The target is a nucleotidyltransferase, or possibly one domain of it, and the binder is an 88-residue miniprotein.

Target sequence: MERLRQRYEDAKRALKTLEEVINEPYSLVVRDATIQRFEYTFEAVWKFLREYLRNKEGIICNSPKSCFRETFGLGFLKEEEAAEFLEMTDRRNETSHTYKEEVAQLIYSKTKGYFFLMQNLVNKLVDKL

Starting binder sequence, the first parent sequence: RSSSSSSPRSRRRAFRRLRRYIAEMLQRHREGGPEVAALLRDIAPIGVEKMAQGRVSSARAELLVSEIDDADDPEAAARDIKRRLRSL

Structure prediction before any mutation:
């Protein structure tokens, strides 16, 4: 329970930092900040989900994609949302390659939608506690 | 944007989405797993055929195919996914 609460607080804090930047006017500095905040927010959110699944559902999942598939199987995600989380995982794994302009722009272009998906998932998990 | 799978435009978008997802996966496996790449090239048209028949949605097909990306044995997973899609 204490680990689950700590994971929640980390995810909540990360989501707040991402929220603060997703509506800023575009600049290369804003884009870099957005991608960095997306990267660590994704990590915090999926680690919260992993701990929720272990602690509350008795489910062990060792990768973000496996955790999102399990979450879909529990009925916590619609199939379209689950597919988006799978694609989001691929964009997260590409954040080390943002020195390539097309990669940076692709990730940036999707981050606002990813924010709402992650915020909605975290809210839904908290509501079940 | 229209998300209905029953319109011709929505169906084309759904087919492109699955093909794009598999193409990205293929790119990741091109150098490290030639058998996985061959299996993924086979999986794409099977998935589209099953979607056209109404046997699976684009999202559900992506969920199935995604098992290949984080499997301990991606070739075995790809063979299994191909078999499971055919059986739908």
């Amino acid at each position: 329970m204490e680990r689950l609460r700590q994971r929640y607080e980390d995810a909540k804090r990360a989501l707040k930092t991402l929220e603060e930047v997703i509506n800023e006017p575009y600049s290369l500095v804003v884009r870099d900040a957005t991608i960095q905040r997306f990267e660590y927010t994704f990590e915090a959110v999926w680690k919260f989900l992993r701990e929720y699944l272990r602690n509350k559902e008795g489910i062990i999942c060792n990768s973000p994609k496996s955790c999102f598939r399990e979450t879909f199987g529990l009925g916590f995600l619609k199939e379209e949302e689950a597919a988006e989380f799978l694609e989001m995982t691929d964009r997260r794994n590409e954040t080390s390659h943002t020195y390539k302009e097309e990669v940076a722009q692709l990730i940036y272009s999707k981050t606002k939608g990813y924010f709402f998906l992650m915020q909605n998932l975290v809210n839904k998990l908290v509501d079940k506690l | 944007r229209s998300s209905s799978s029953s319109s011709p435009r929505s169906r084309r978008r759904a087919f492109r989405r699955l093909r794009r997802y598999i193409a990205e996966m293929l790119q990741r496996h091109r150098e490290g797993g030639p058998e996985v790449a061959a299996l993924l090239r086979d999986i794409a048209p099977i998935g589209v055929e099953k979607m056209a028949q109404g046997r699976v949605s684009s999202a559900r097909a992506e969920l199935l195919v995604s098992e290949i990306d984080d499997a301990d044995d991606p070739e075995a997973a790809a063979r299994d996914i191909k078999r499971r899609l055919r059986s739908l």

The structures and binding outcomes described here are all computed estimates, and only experiments could confirm them.

The first candidate carries the substitution L63->I. L63 sits in the binder's third helix, where it packs against F72, A82 and L86 of the target. It is L63->I that is being evaluated, and the resulting binder is predicted to be tighter than the parent sequence. I63 keeps those three contacts and adds packing against the target's R69 and E79. Both side chains are greasy and equal in size, so the likely gain is a better fit of the branched shape. I63 is carried forward.

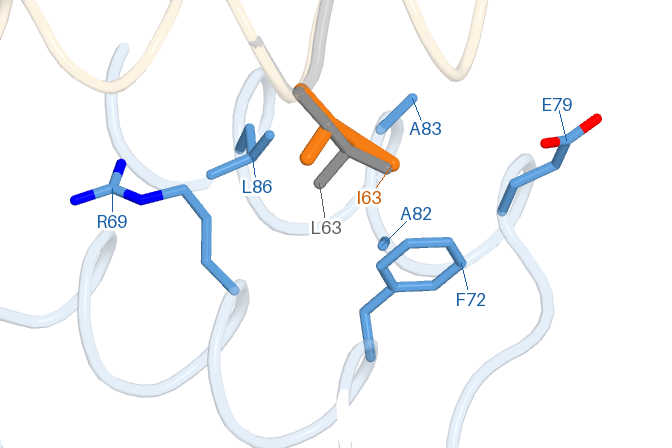
L63->I, with the old side chain in gray, the new one in orange and the target's R69, F72, E79, A82, A83 and L86 in blue. Dashes in these pictures mark polar contacts in a single prediction; the text counts only contacts that most of the models share.

The next candidate is D70->S, further along the same helix. The binder's D70 forms a salt bridge with the target's R69, and its side chain hydrogen-bonds to S63 and to the backbone of S66. As far as binding the target goes, D70->S is predicted to be strongly detrimental. The model no longer places the complex with confidence, so there are no new contacts to read. Serine is polar but uncharged, and the missing partner for R69 probably matters. D70 stays.

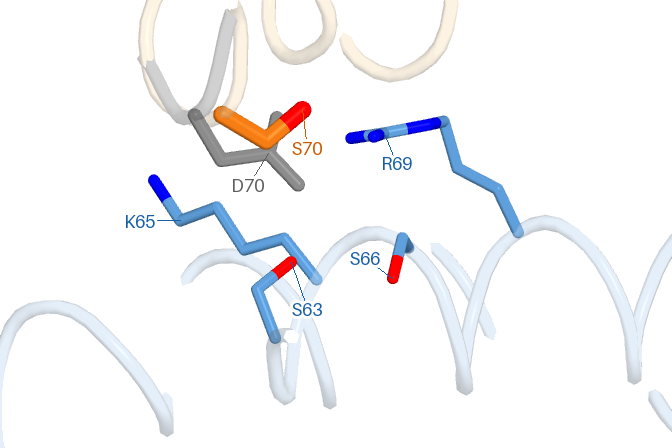
D70->S, laid onto the parent's pose, near the target's S63, K65, S66 and R69.

E67->M replaces a charged side chain in helix 3 with a greasy one of similar length. In the parent sequence, E67 packs against the target's R69 without forming a salt bridge. Predicted affinity class for E67->M: unaltered. M67 packs against R69 just as E67 did, which suggests that the contact depends on the bulk of the side chain more than on its charge. The parent sequence is kept.

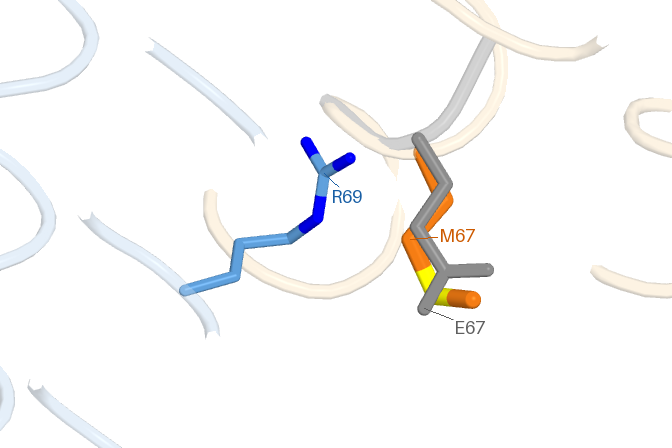
E67->M beside the target's R69.

Two substitutions come together in the next candidate, R28->Y and D70->W. R28, in helix 1, forms a salt bridge with the target's D90 and lies near the like-charged K65; D70 holds R69, S63 and the backbone of S66 as before. In silico, the pair should greatly lower affinity for the target. No reliable placement results. Both changes remove a charge that had an opposite partner, a plausible cause, but the two effects cannot be separated. Neither is kept.

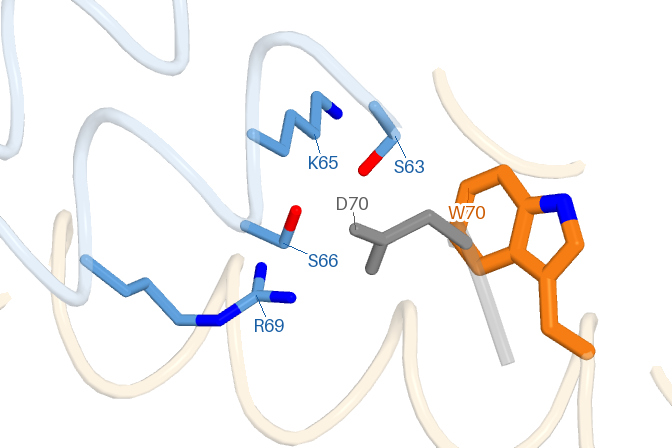
D70->W, laid onto the parent's pose, near the target's S63, K65, S66 and R69.

A59->H and S66->K, both in helix 3, are tried as a pair. A59 packs against the target's E79 and E80. S66 packs against L86 and hydrogen-bonds to R69 twice over, through its backbone and through its side chain. For this variant, predicted affinity relative to the parent sequence falls sharply, and the modelled pose is again unreliable. Lysine would bring a positive charge towards the positive R69, a likely problem, though the histidine may share the blame. The parent sequence stands.

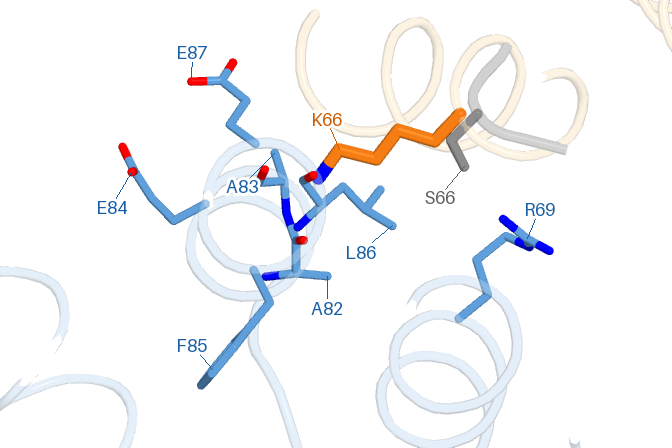
S66->K, laid onto the parent's pose, near the target's R69, A82, A83, E84, F85, L86 and E87.

The next pair is S57->Y, in a loop, and E62->K, in helix 3. S57 hydrogen-bonds to the target's E79, while E62 lies near E87, another negative charge. Summed up in a word, the pair is predicted to be worse, and by a large margin. K62 does gain a salt bridge with E87, but the binder's R17 loses its own salt bridges with E84 and E87, and Y57 scarcely reaches E79. One new charge pair seems not to repay the contacts lost around it. Both substitutions are dropped.

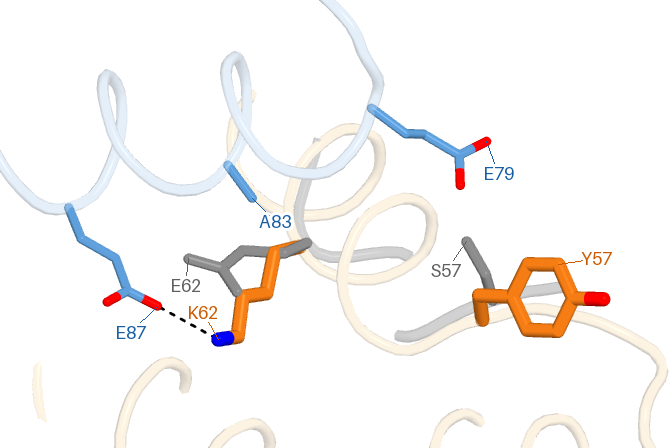
E62->K and S57->Y near the target's E79, A83 and E87.

Y21->M in helix 1 is now combined with D69->H in helix 3. Y21 packs against the target's E87; D69 packs against K65 and forms a salt bridge with it, with the like-charged D90 nearby. It is Y21->M with D69->H that is being evaluated, and the resulting binder is predicted to be far looser than the parent sequence. M21 hardly meets E87, H69 keeps the packing on K65 but not the salt bridge, and the binder's R28 loses its salt bridge with D90. The loss of charge pairing is a reasonable explanation, without showing which substitution is responsible. The parent sequence remains.

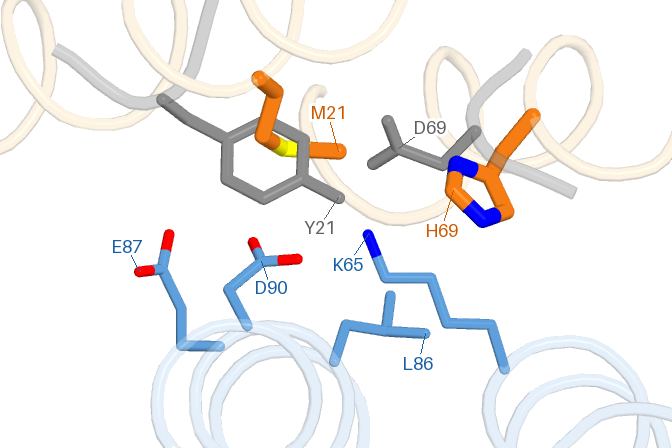
D69->H and Y21->M near the target's K65, L86, E87 and D90.

S66->A changes a single residue, and by little more than a hydroxyl group. The serine it replaces packs against the target's L86 and hydrogen-bonds to R69 through both backbone and side chain. As far as binding the target goes, S66->A is predicted to be severely detrimental, and the model finds no trustworthy placement. Alanine cannot make the side-chain hydrogen bond, so that bond probably counts for a good deal. S66 stays.

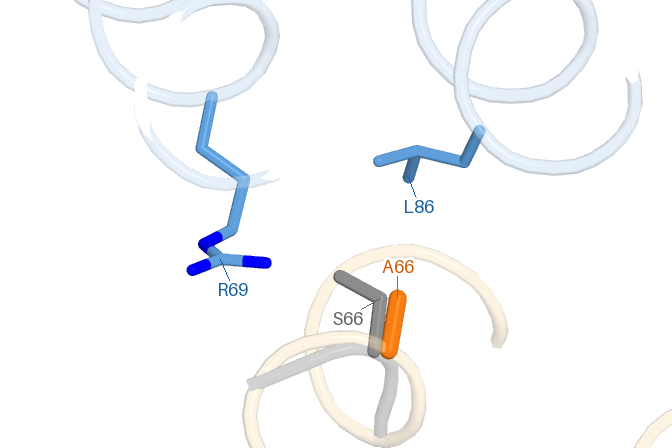
S66->A, laid onto the parent's pose, near the target's R69 and L86.

R17->H in helix 1 is paired with E62->I in helix 3. R17 forms salt bridges with the target's E84 and E87, and E62 sits close to E87 with the same charge. Predicted affinity class for the pair: improved. H17 hydrogen-bonds to E87 and packs against it, while I62 packs against A83. Removing the repulsion between E62 and E87 and adding a greasy contact may outweigh the lost salt bridges, though the pair was only tested together. Both H17 and I62 are carried forward.

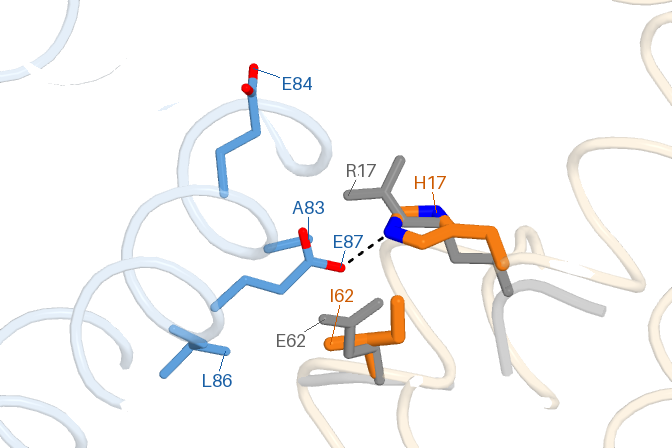
E62->I and R17->H near the target's A83, E84, L86 and E87.

R1->W lies in the loop at the very start of the binder, where R1 only grazes the target's E79. In silico, R1->W should not alter affinity for the target. W1 has no lasting contact with it. A residue that contributes so little can probably be exchanged without much consequence, even for a large aromatic one. The parent sequence is unchanged.

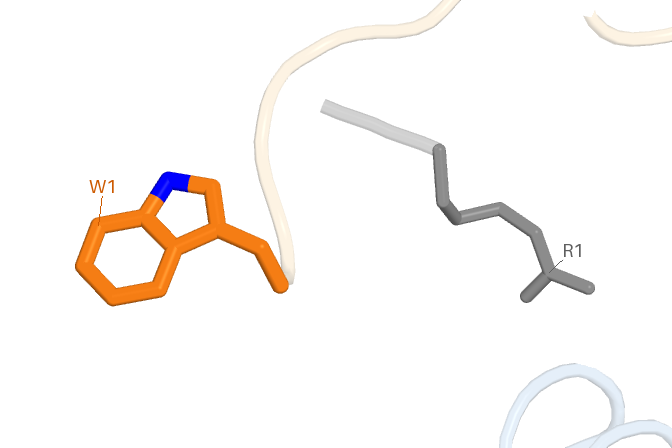
R1->W at the start of the binder, with no target residue close enough to draw.

H17->Y and R60->E are introduced together. H17 hydrogen-bonds to the target's E87 and packs against it, and R60, in helix 3, packs against F72. For this variant, predicted affinity relative to the parent sequence falls. Y17 loses E87 and makes only marginal contact with A83 and E84. E60 leaves F72 and packs against E79, where two negative charges now face each other, a likely source of repulsion. The split between the two substitutions is unknown, and neither is kept.

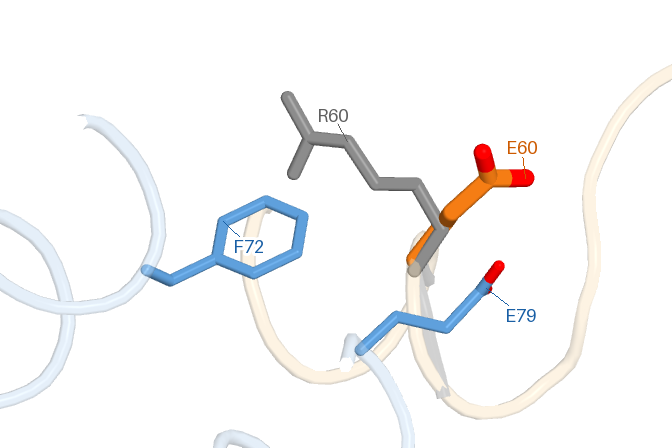
R60->E near the target's F72 and E79.

E67->M returns, this time in the presence of I63, H17 and I62. E67 still packs against the target's R69. Summed up in a word, the substitution is predicted to be neutral. M67 again packs against R69, and although the binder's D69 no longer packs against K65, no net cost appears. The result agrees with the earlier one: bulk seems to suffice here. The parent sequence is retained.

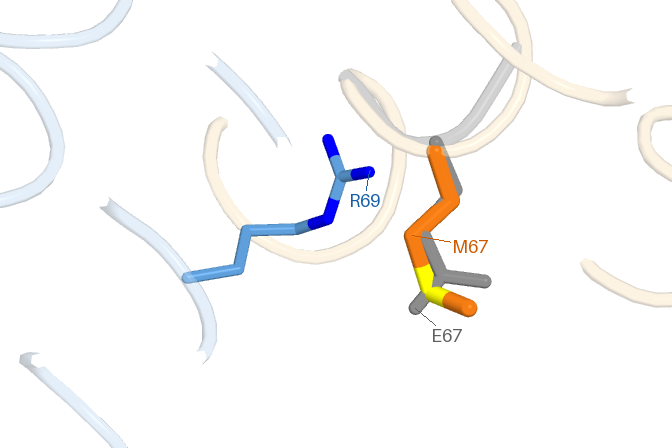
E67->M beside the target's R69, in the updated parent.

S66->D puts a negative charge where S66 packs against L86 and hydrogen-bonds to the target's R69. It is S66->D that is being evaluated, and the resulting binder is predicted to be far looser than the parent sequence. Yet D66 keeps the backbone hydrogen bond and the packing on L86, and gains salt bridges with K65 and R69. Against that, it lies near the like-charged D90, R60 loses F72, and I63 loses R69. These shifts may contribute, but the contacts do not fully explain so large a drop. S66 is retained.

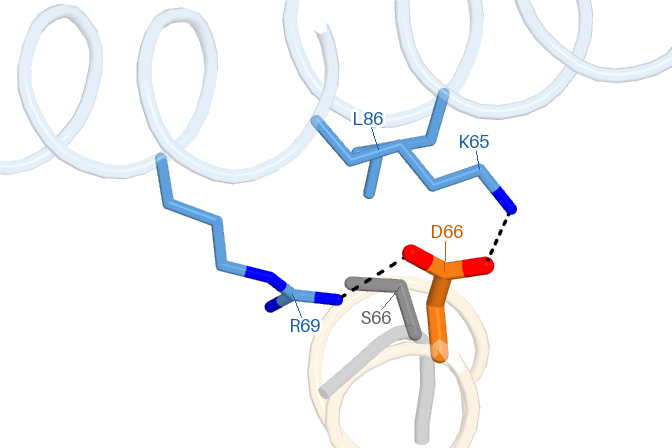
S66->D near the target's K65, R69 and L86.

E24->A in helix 1 comes with E67->D in helix 3. E24 forms a salt bridge with the target's R91 but lies near the like-charged D90 and E94; E67 packs against R69. As far as binding the target goes, the pair is predicted to be detrimental. D67 gains a salt bridge with R69, whereas A24 has only slight contact with D90 and R91. The lost salt bridge with R91 is a plausible cause, but the pairing leaves this unproven. The parent sequence holds.

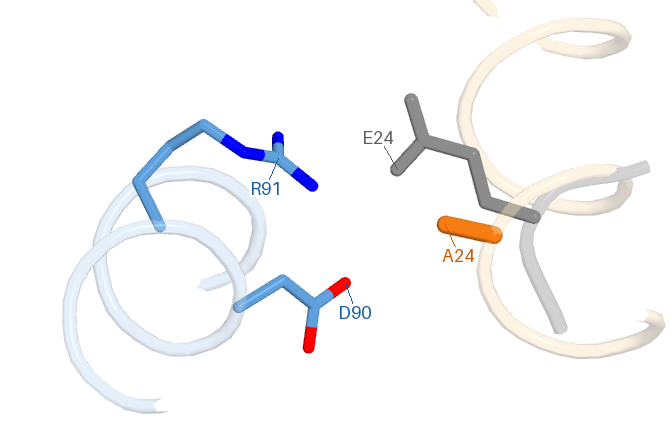
E24->A near the target's D90 and R91.

R1->K is combined with D70->A. R1 barely reaches the target's E79, while D70 forms its salt bridge with R69, hydrogen-bonds to S63 and the backbone of S66, and packs against S63. Predicted affinity class for the pair: severely compromised. K1 finds no stable contact, and A70 only brushes S63 and R69. Since alanine has neither charge nor polar group, the loss probably lies mostly at position 70. Both substitutions are discarded.

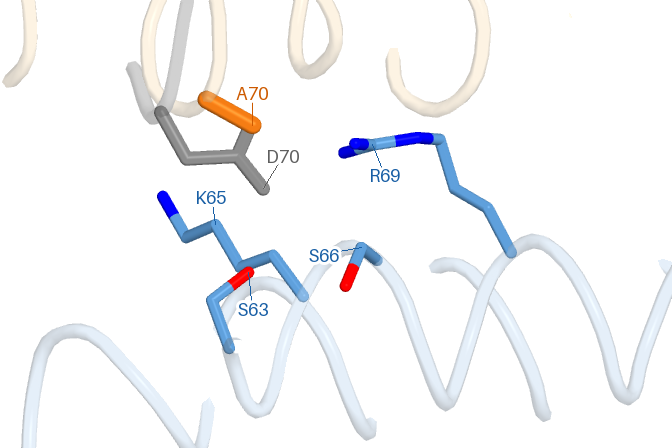
D70->A near the target's S63, K65, S66 and R69.

The last candidate is A23->G in helix 1, at a position with no steady contact with the target. In silico, A23->G should leave affinity for the target as it is. G23 touches nothing either, which fits the result. The parent sequence is therefore the final design.

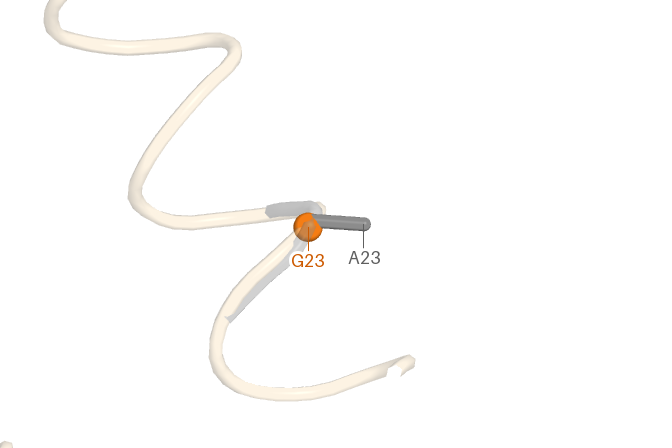
A23->G in helix 1, with no target residue close enough to draw.

The best design carries L63->I, R17->H and E62->I, and is predicted to bind better than the starting sequence.

Final binder sequence: RSSSSSSPRSRRRAFRHLRRYIAEMLQRHREGGPEVAALLRDIAPIGVEKMAQGRVSSARAIILVSEIDDADDPEAAARDIKRRLRSL

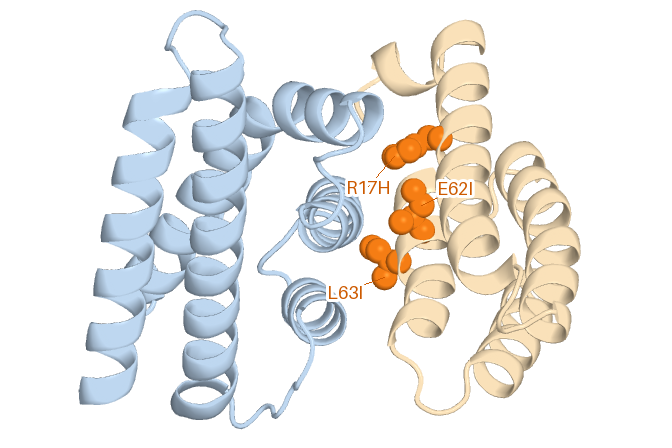
The whole final complex, with the target in pale blue, the binder in pale orange and the side chains that differ from the start as orange spheres.

What the predictions favor for this target is a greasy centre framed by well-placed polar and charged groups. At position 63, isoleucine suits the surface formed by the target's F72, A82 and L86. At 62, isoleucine beside A83 appears in a predicted improvement, though only together with H17, which meets E87.

Position 70 calls for aspartate: serine, alanine and tryptophan all coincide with large predicted losses, the last two alongside other changes. Position 66 calls for serine, since alanine and aspartate each fail alone, and lysine fails in company. Charge pairs also appear worth keeping at 69 with K65, at 28 with D90 and at 24 with R91, although those positions were changed only in pairs. Position 67 is more forgiving, accepting glutamate or methionine against R69, and positions 1 and 23 seem to matter little.

The main things to avoid are stripping the charge from D70, altering S66, and judging a substitution by its new salt bridges alone: K62 and D66 both gain them, and both variants are still predicted to bind far less well.